# Side-chain choices for a minibinder against PF1381

The site on UPF0179 protein PF1381 poses a mixed chemical problem. One part is crowded with acidic side chains, interspersed with proline and valine, while another offers aromatic rings and exposed backbone. A helical binder of 86 residues has to span both, compensating for the water it strips from polar groups.

Target sequence: MVITLVGEKLAKPGVEFIYYGPAEPCKSCRLARVCTGNLEPGRRYKIIKVRNMEYPCLLHEGKVRVVEVVEPAIDVIIEPRYAVAGSKITLKFVECDDPEKVDLVRPEGLFEGDVVKILEIIGDIECNGRKYKIAKVIRENTQK

Starting binder: MSRRELYRRLVSIVRRFLRENSAASPVAKEQFERMLRSDQMEYLAKNVDKLSEKSLVRILLRRFRRLMEQFDIGTWEKFLEYLASQ

Modelled complex:
């Protein structure tokens, strides 16, 4: 769980967003440590709690609100031999060249080399004549 | 129209919408450009020719809609009206 700032309209429990990195004007903002300092570019975050603290934002004519976020569970297709609920794997995207399946092959918020825990096997899918498993995974935080 | 031309046209329309829409902050415009350079979007851009027109439009517009919601850029209906006028 980390603390960040989001625009007030986005500040609702359950809302997910992708953090694409600090915007150029935000790099000089006095709230930058809280707003951008706890987040990794390219990661998906889910708001789990909205706090009662808000601040004016120089780049919005509105306010930003303090929220608690986590990296949520993400669905990804994996090789069947690795598809064991409760296990941890080093993520490698499967060889599926069907861009219709892009959200499962290369989901936003995960990268190759991530260590993920498999929470659940939720289904089967076929791509390029091969069978894969759809797994709900959570990225293991490697910060120490 | 080729899928690559359709992709470029859709991106151009979004850029114009963002430029012309007073609710679109400089942060929102920059974040759209960062989204286009993300790993998933670069993969889609390289592989647009493998998508149907419907799929290409659906995938691009879904991601732009998410960005509009994240940065409070007007309403989706207003964008769809803009898109239809193009």
């Amino acid at each position: 769980m980390v603390i960040t700032l989001v625009g007030e309209k986005l500040a609702k429990p359950g809302v997910e967003f992708i953090y694409y990195g600090p915007a150029e004007p935000c790099k000089s903002c006095r709230l930058a440590r809280v707003c951008t300092g706890n987040l990794e570019p390219g990661r998906r975050y889910k708001i789990i709690k909205v706090r009662n603290m808000e601040y004016p934002c120089l780049l919005h004519e509105g306010k930003v609100r303090v929220v608690e976020v986590v990296e949520p569970a993400i669905d990804v297709i994996i090789e069947p031999r690795y598809a064991v609920a409760g296990s941890k794997i080093t993520l490698k995207f499967v060889e599926c060249d069907d861009p219709e399946k892009v959200d499962l092959v290369r989901p936003e918020g995960l990268f190759e080399g991530d260590v993920v825990k498999i929470l659940e096997i939720i289904g089967d899918i076929e791509c390029n004549g091969r069978k894969y498993k759809i797994a709900k995974v959570i990225r293991e935080n490697t910060q120490k | 129209m080729s899928r690559r031309e359709l992709y470029r046209r859709l991106v151009s329309i979004v850029r114009r919408f963002l430029r012309e829409n007073s609710a679109a902050s400089p942060v929102a415009k920059e974040q759209f450009e960062r989204m286009l350079r993300s790993d998933q979007m670069e993969y889609l851009a390289k592989n647009v020719d493998k998508l149907s027109e419907k799929s290409l439009v659906r995938i691009l517009l879904r991601r732009f809609r998410r960005l509009m919601e994240q940065f409070d850029i007007g309403t989706w209906e207003k964008f769809l009206e803009y898109l239809a006028s193009q």

Every structure and outcome here is computed by a predictive model, and no binding has been measured.

## 1. Binder position 34

Following Arg34Met, predicted binding is essentially unaltered. In helix 2, arginine lies against target Tyr20 and hydrogen-bonds to the Pro22 backbone, close to the like charge of Lys27. Methionine keeps the Tyr20 contact and adds Gly21, perhaps offsetting the lost bond by removing repulsion. Arg34 stays.

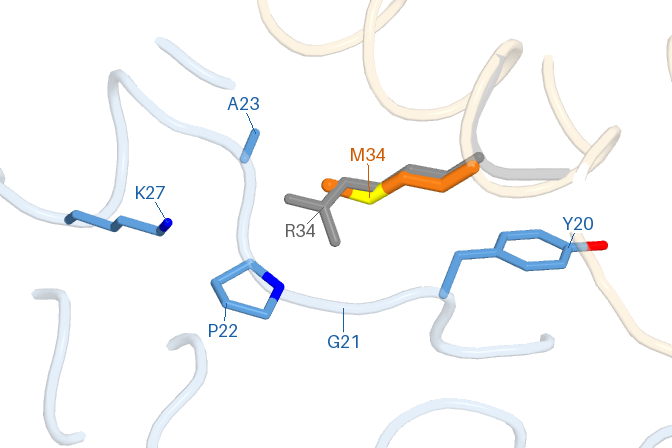
Arg34Met beside target Tyr20, Gly21 and Pro22, with the old side chain gray, the new one orange and target residues blue. Each close-up shows one of several predicted models, with close polar atoms joined by dashes; a bond that most other predictions lack is treated as absent in the text.

## 2. Binder position 40

With Gln40Asn, predicted binding improves. The shorter amide in helix 3 gives up target Val102 but keeps hydrogen bonds to Asp103 and the Arg106 backbone. Nearby, binder Tyr43 gains target Val105 and binder Asn47 gains target Asp97, so helix 3 may sit more snugly, although binder Arg62 and Arg63 lose salt bridges. This becomes the best design so far.

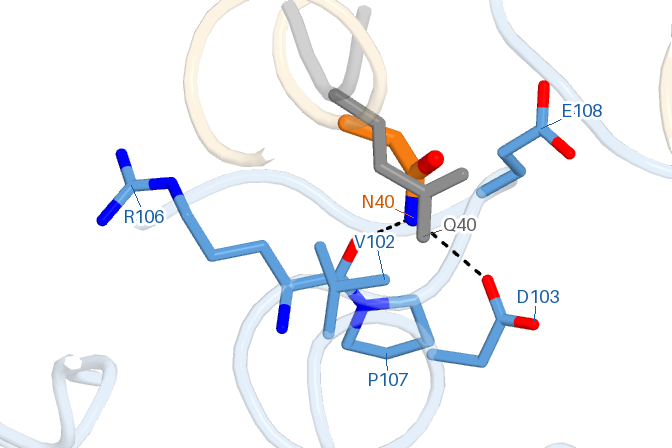
Gln40Asn among target Val102, Asp103, Arg106 and Glu108.

## 3. Binder positions 34, 40, 51 and 59

Carrying Arg34Thr + Asn40Glu + Leu51Lys + Ile59Asn, the binder is predicted to interact far more weakly than the best design so far. The model cannot place it reliably, so new contacts are unknown. Glu40 would bring negative charge toward target Asp103 and Glu108, a plausible liability, but any of the replacements could contribute. Asn40 stays.

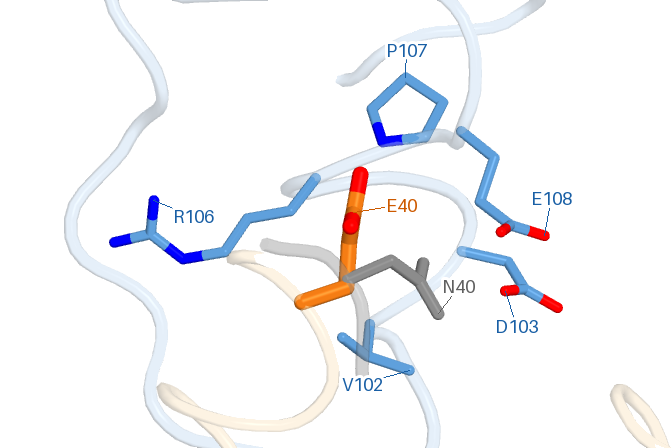
Asn40Glu with target Asp103, Arg106 and Glu108.

## 4. Binder positions 67 and 71

Once Leu67Asn + Phe71Val is made, the modelled interaction is undermined. These helix 4 positions hardly engage the target before or after, and binder Asp72 stops resting against target Lys9. The contacts explain little; the larger hydrophobic residues may support the binder's own fold, and both are retained.

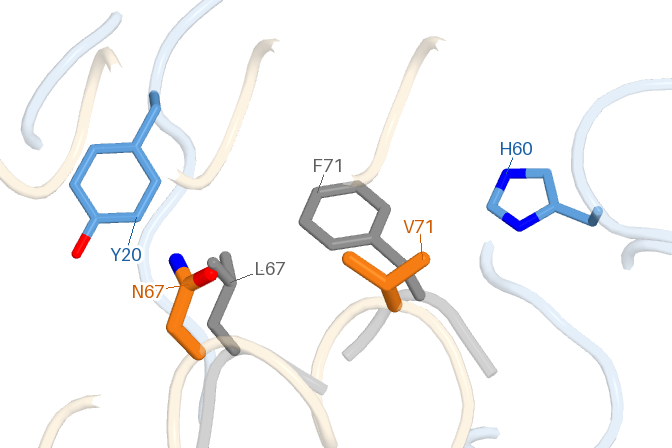
Leu67Asn + Phe71Val with target Tyr20 and His60.

## 5. Binder positions 27 and 70

If Val27Glu + Gln70Leu is made, the binder is expected to bind worse. Glu27 hydrogen-bonds to target His60 but leaves Ala23 and Pro25, nonpolar neighbors suited to valine. Leu70 reaches target Leu10 but cannot reproduce glutamine's hydrogen bond to the Ile18 backbone. Either loss could matter, and neither replacement is kept.

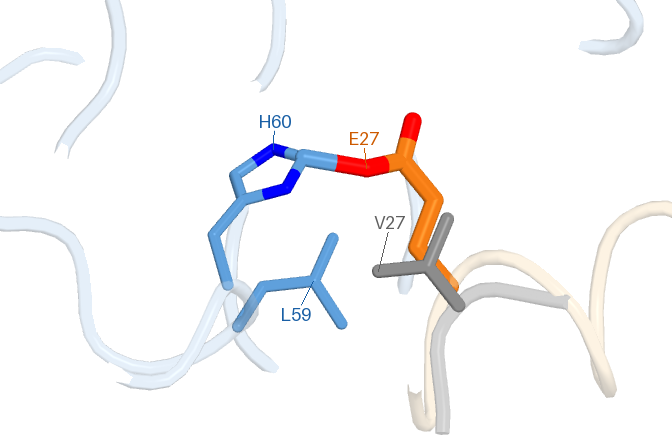
Val27Glu with target Leu59 and His60, the old binder superimposed on the new pose.

## 6. Binder positions 34, 40, 43 and 50

Arg34Lys + Asn40Gln + Tyr43His + Lys50Leu is predicted to render the binder far less potent. His43 retains target Asp97 and Arg106 but loses tyrosine's contacts with Cys96, Val102 and Val105. Leu50 cannot form a salt bridge with target Asp97, Gln40 misses Asp103, and Lys34 loses backbone bonds to Tyr20 and Gly21. No single loss can be blamed, and the set is dropped.

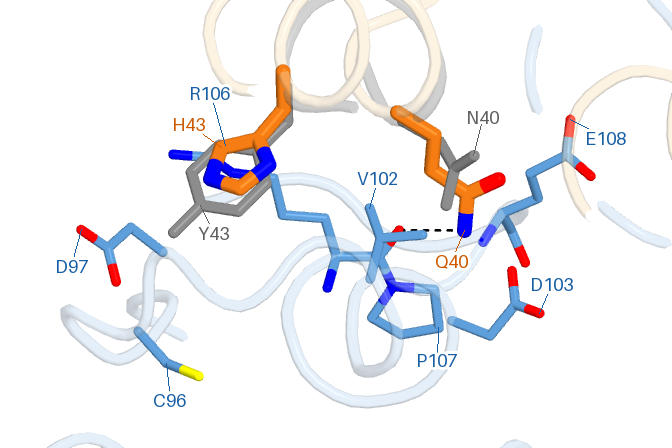
Asn40Gln + Tyr43His with target Cys96, Asp97, Val102, Asp103 and Arg106.

## 7. Binder positions 27 and 44

Following Val27Gln + Leu44Ala, predicted binding is reduced. Gln27 loses target Pro25, as glutamate did, while Ala44 still meets Val102 with a smaller side chain. Reduced hydrophobic burial at either position could explain the result, so both original residues stay.

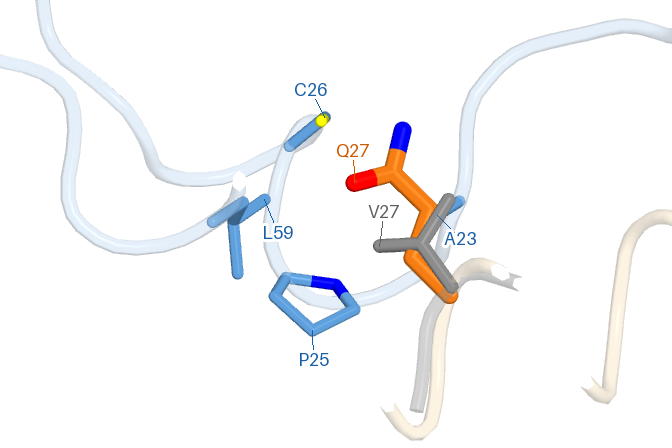
Val27Gln with target Ala23, Pro25 and Leu59.

## 8. Binder position 70

With Gln70Leu alone, predicted binding weakens. Leucine lies against target Leu10 and Phe17 but forfeits the Ile18 backbone hydrogen bond, and binder Leu44 loses target Val102. Satisfying this strand's backbone appears to be worth more than added hydrophobic contact. Gln70 stays.

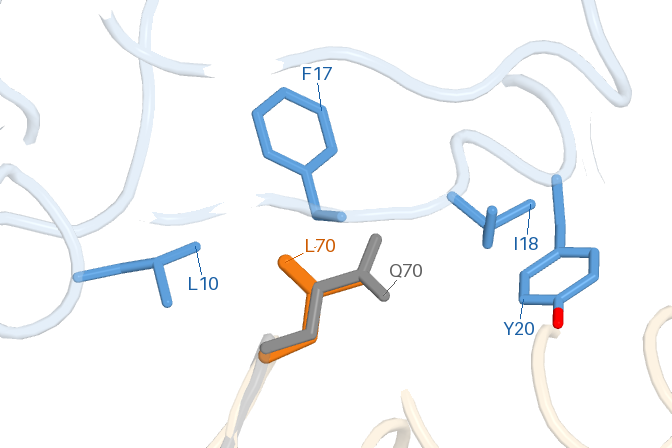
Gln70Leu with target Leu10, Phe17 and Ile18.

## 9. Binder positions 31 and 70

Carrying Gln31His + Gln70Phe, the binder forms a weaker computed interaction than the best design so far. The new rings meet target Tyr20 and Phe17 respectively, at the expense of backbone hydrogen bonds to Gly21 and Ile18. Helix 3 also sheds contacts. The result fits a preference for amides here, and both glutamines remain.

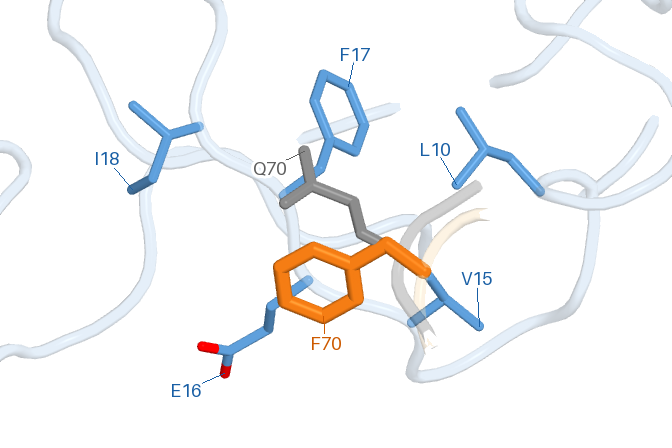
Gln70Phe with target Phe17 and Ile18, the old binder superimposed on the new pose.

## 10. Binder positions 30, 38, 58 and 70

Once Glu30Gln + Ser38Asp + Arg58Met + Gln70Arg is made, the modelled interaction is severely undermined. No trustworthy arrangement emerges, leaving the cause unresolved. The replaced residues had supplied backbone hydrogen bonds to target Glu24 and Ile18 and a salt bridge to Glu100. The variant is set aside.

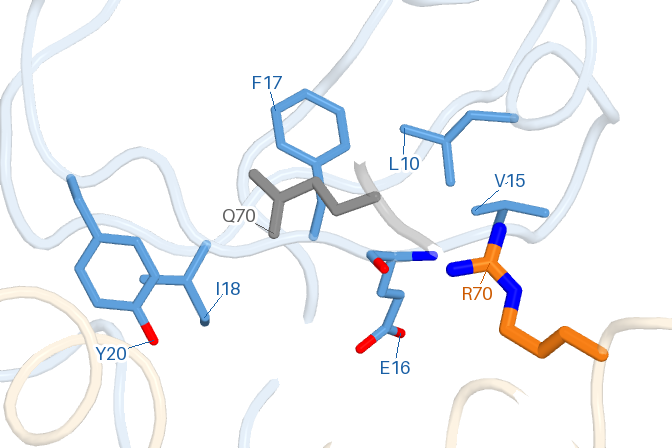
Gln70Arg with target Phe17, Ile18 and Tyr20, the variant superimposed on the earlier design's pose.

## 11. Binder positions 31 and 39

If Gln31Met + Asp39Gln is made, the binder is expected to bind worse. Met31 touches target Tyr20 and Ala23 but, like histidine, loses the Gly21 backbone bond. Gln39 gives up the salt bridge to target Arg106, and binder Asn40 lets go of Asp103. These polar losses may add up, and neither replacement is adopted.

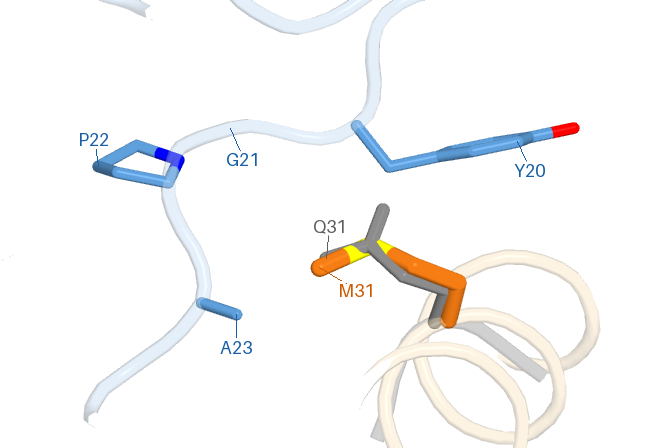
Gln31Met with target Tyr20, Gly21 and Ala23.

## 12. Binder positions 43 and 47

Tyr43Phe + Asn47His is predicted to render the binder more potent. Phe43 loses the hydroxyl's bond to the target Cys96 backbone but keeps tyrosine's other contacts and adds Asp98. His47 covers target Asp97 and Pro99, as asparagine did. Ring contact seems to matter more than the hydroxyl, though the replacements share the credit. This becomes the best design so far.

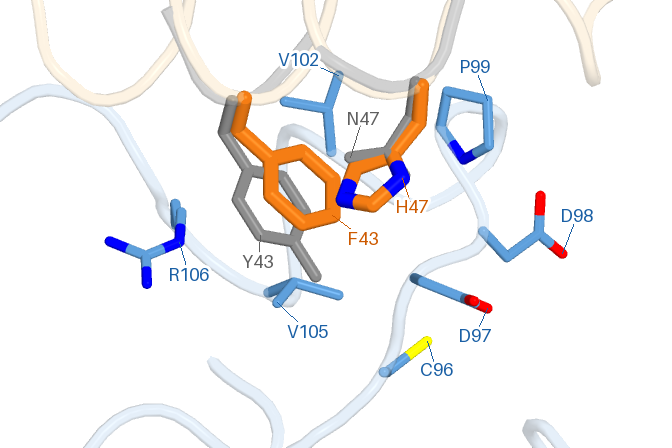
Tyr43Phe + Asn47His with target Cys96, Asp97, Asp98, Pro99 and Val102.

## 13. Binder positions 23, 40, 62 and 72

Following Ala23Trp + Asn40Tyr + Arg62His + Asp72Ser, predicted binding is about the same. Tyr40 keeps a hydrogen bond to target Asp103 and trades the Arg106 backbone for Val102, suggesting that this position tolerates bulk. Ser72 abandons the salt bridge to target Lys9, while positions 23 and 62 remain peripheral. New hydrogen bonds from binder Ser52 and Arg63 may offset the losses. Nothing is carried forward.

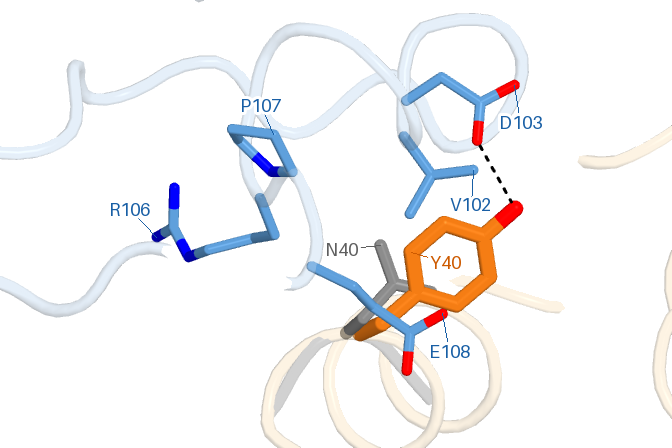
Asn40Tyr with target Val102, Asp103 and Arg106.

## 14. Binder positions 47 and 50

With His47Arg + Lys50Arg, predicted binding holds steady. Both arginines lie along target Asp97 and Pro99, and Arg50 preserves the Asp97 salt bridge while adding a bond to its backbone. Either basic residue seems adequate at position 50. His47 and Lys50 stay.

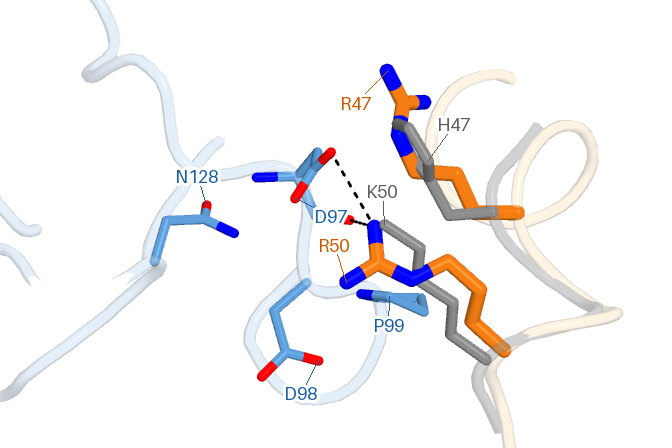
His47Arg + Lys50Arg with target Asp97, Asp98 and Pro99.

## 15. Binder positions 50 and 63

Carrying Lys50Arg + Arg63His, the binder forms a weaker computed interaction than the best design so far. Arg50 again pairs with target Asp97, but the mostly neutral His63 exchanges a salt bridge to Asp103 for a hydrogen bond to Glu108. Lost charge in helix 4 is the likelier cause, though it is not isolated. The pair is dropped.

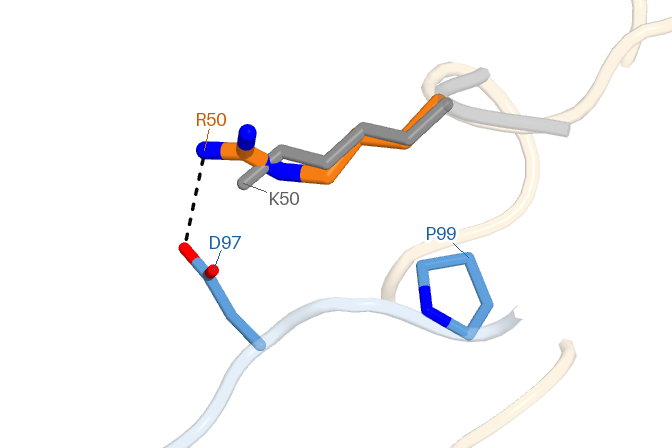
Lys50Arg with target Asp97 and Pro99.

## 16. Binder positions 22 and 58

Once Ser22Leu + Arg58Ala is made, the modelled interaction is preserved. Loop position 22 has little target contact either way. Ala58 removes a salt bridge to target Glu100, which therefore seems dispensable, perhaps because water competes for it. The best design so far stands.

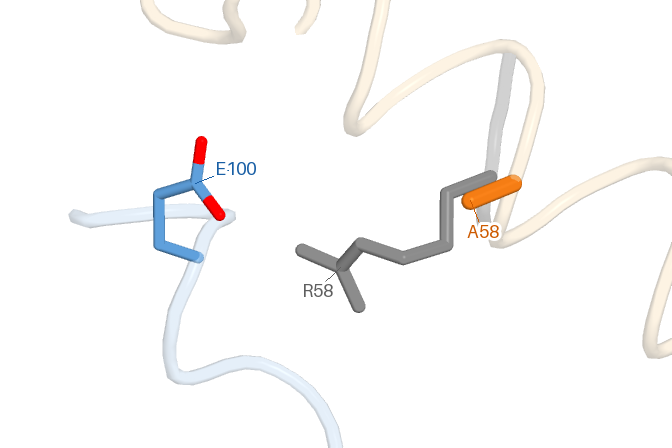
Arg58Ala with target Glu100.

## 17. Binder positions 38, 44, 63 and 75

If Ser38Thr + Leu44Ile + Arg63Lys + Thr75Tyr is made, the binder is expected to bind better. Thr38 brings its loop against target Tyr20, Ile44 keeps Val102, and Lys63 pairs with both Asp103 and Glu108. In helix 5, Tyr75 creates a hydrogen bond to target Glu61. Together these may outweigh binder Asp39's lost salt bridge to target Arg106. All four are kept.

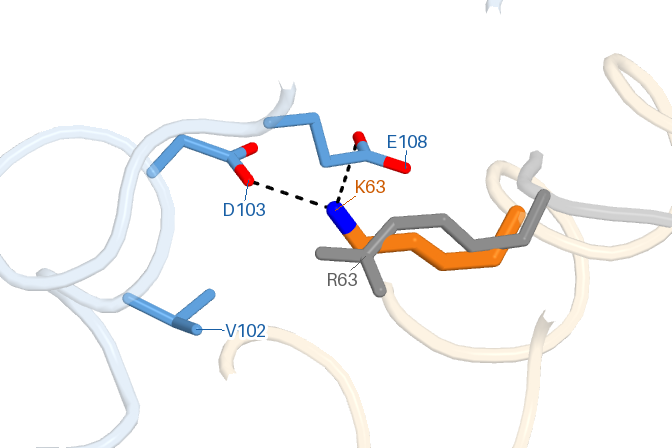
Arg63Lys with target Val102, Asp103 and Glu108.

## What the predictions favor

The best design overall carries Ser38Thr + Gln40Asn + Tyr43Phe + Leu44Ile + Asn47His + Arg63Lys + Thr75Tyr. Its modelled interface is confident, and it is predicted to bind far better than the starting design.

Final binder: MSRRELYRRLVSIVRRFLRENSAASPVAKEQFERMLRTDNMEFIAKHVDKLSEKSLVRILLRKFRRLMEQFDIGYWEKFLEYLASQ

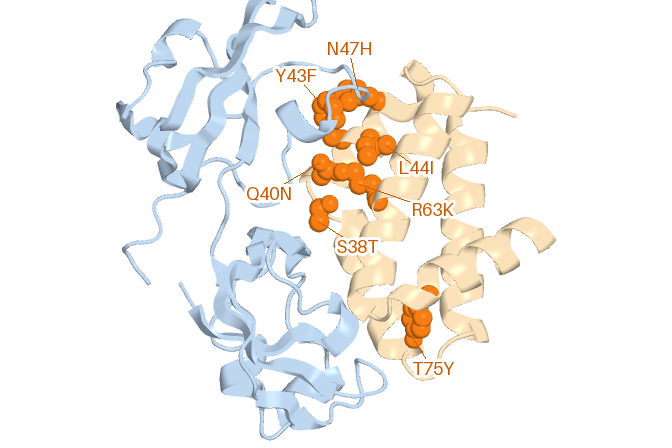
The final complex, with the target pale blue, the binder pale orange and side chains that differ from the start as orange spheres.

On the acidic side, the predictions favor phenylalanine at binder position 43, lying along the target from Cys96 to Arg106, with a branched hydrophobe at 44 against Val102. Asparagine at 40 suits target Asp103 and the Arg106 backbone. Positive charge is favored at binder positions 50 and 63, facing target Asp97, Asp103 and Glu108, whereas the salt bridges from binder positions 39 and 58 appear expendable.

On the other side, they favor glutamines at binder positions 31 and 70 for the target Gly21 and Ile18 backbones, and valine at 27 against Ala23, Pro25 and Leu59. Binder Arg34, Met35, Thr38 and Leu67 cover target Tyr20, and binder Tyr75 reaches target Glu61.

The clearest thing to avoid is trading Gln70's backbone hydrogen bond for hydrophobic contact. Polar residues at binder position 27, acid at 40, and smaller residues at 43, 44, 67 or 71 also look unfavorable, though that evidence comes only from combined replacements.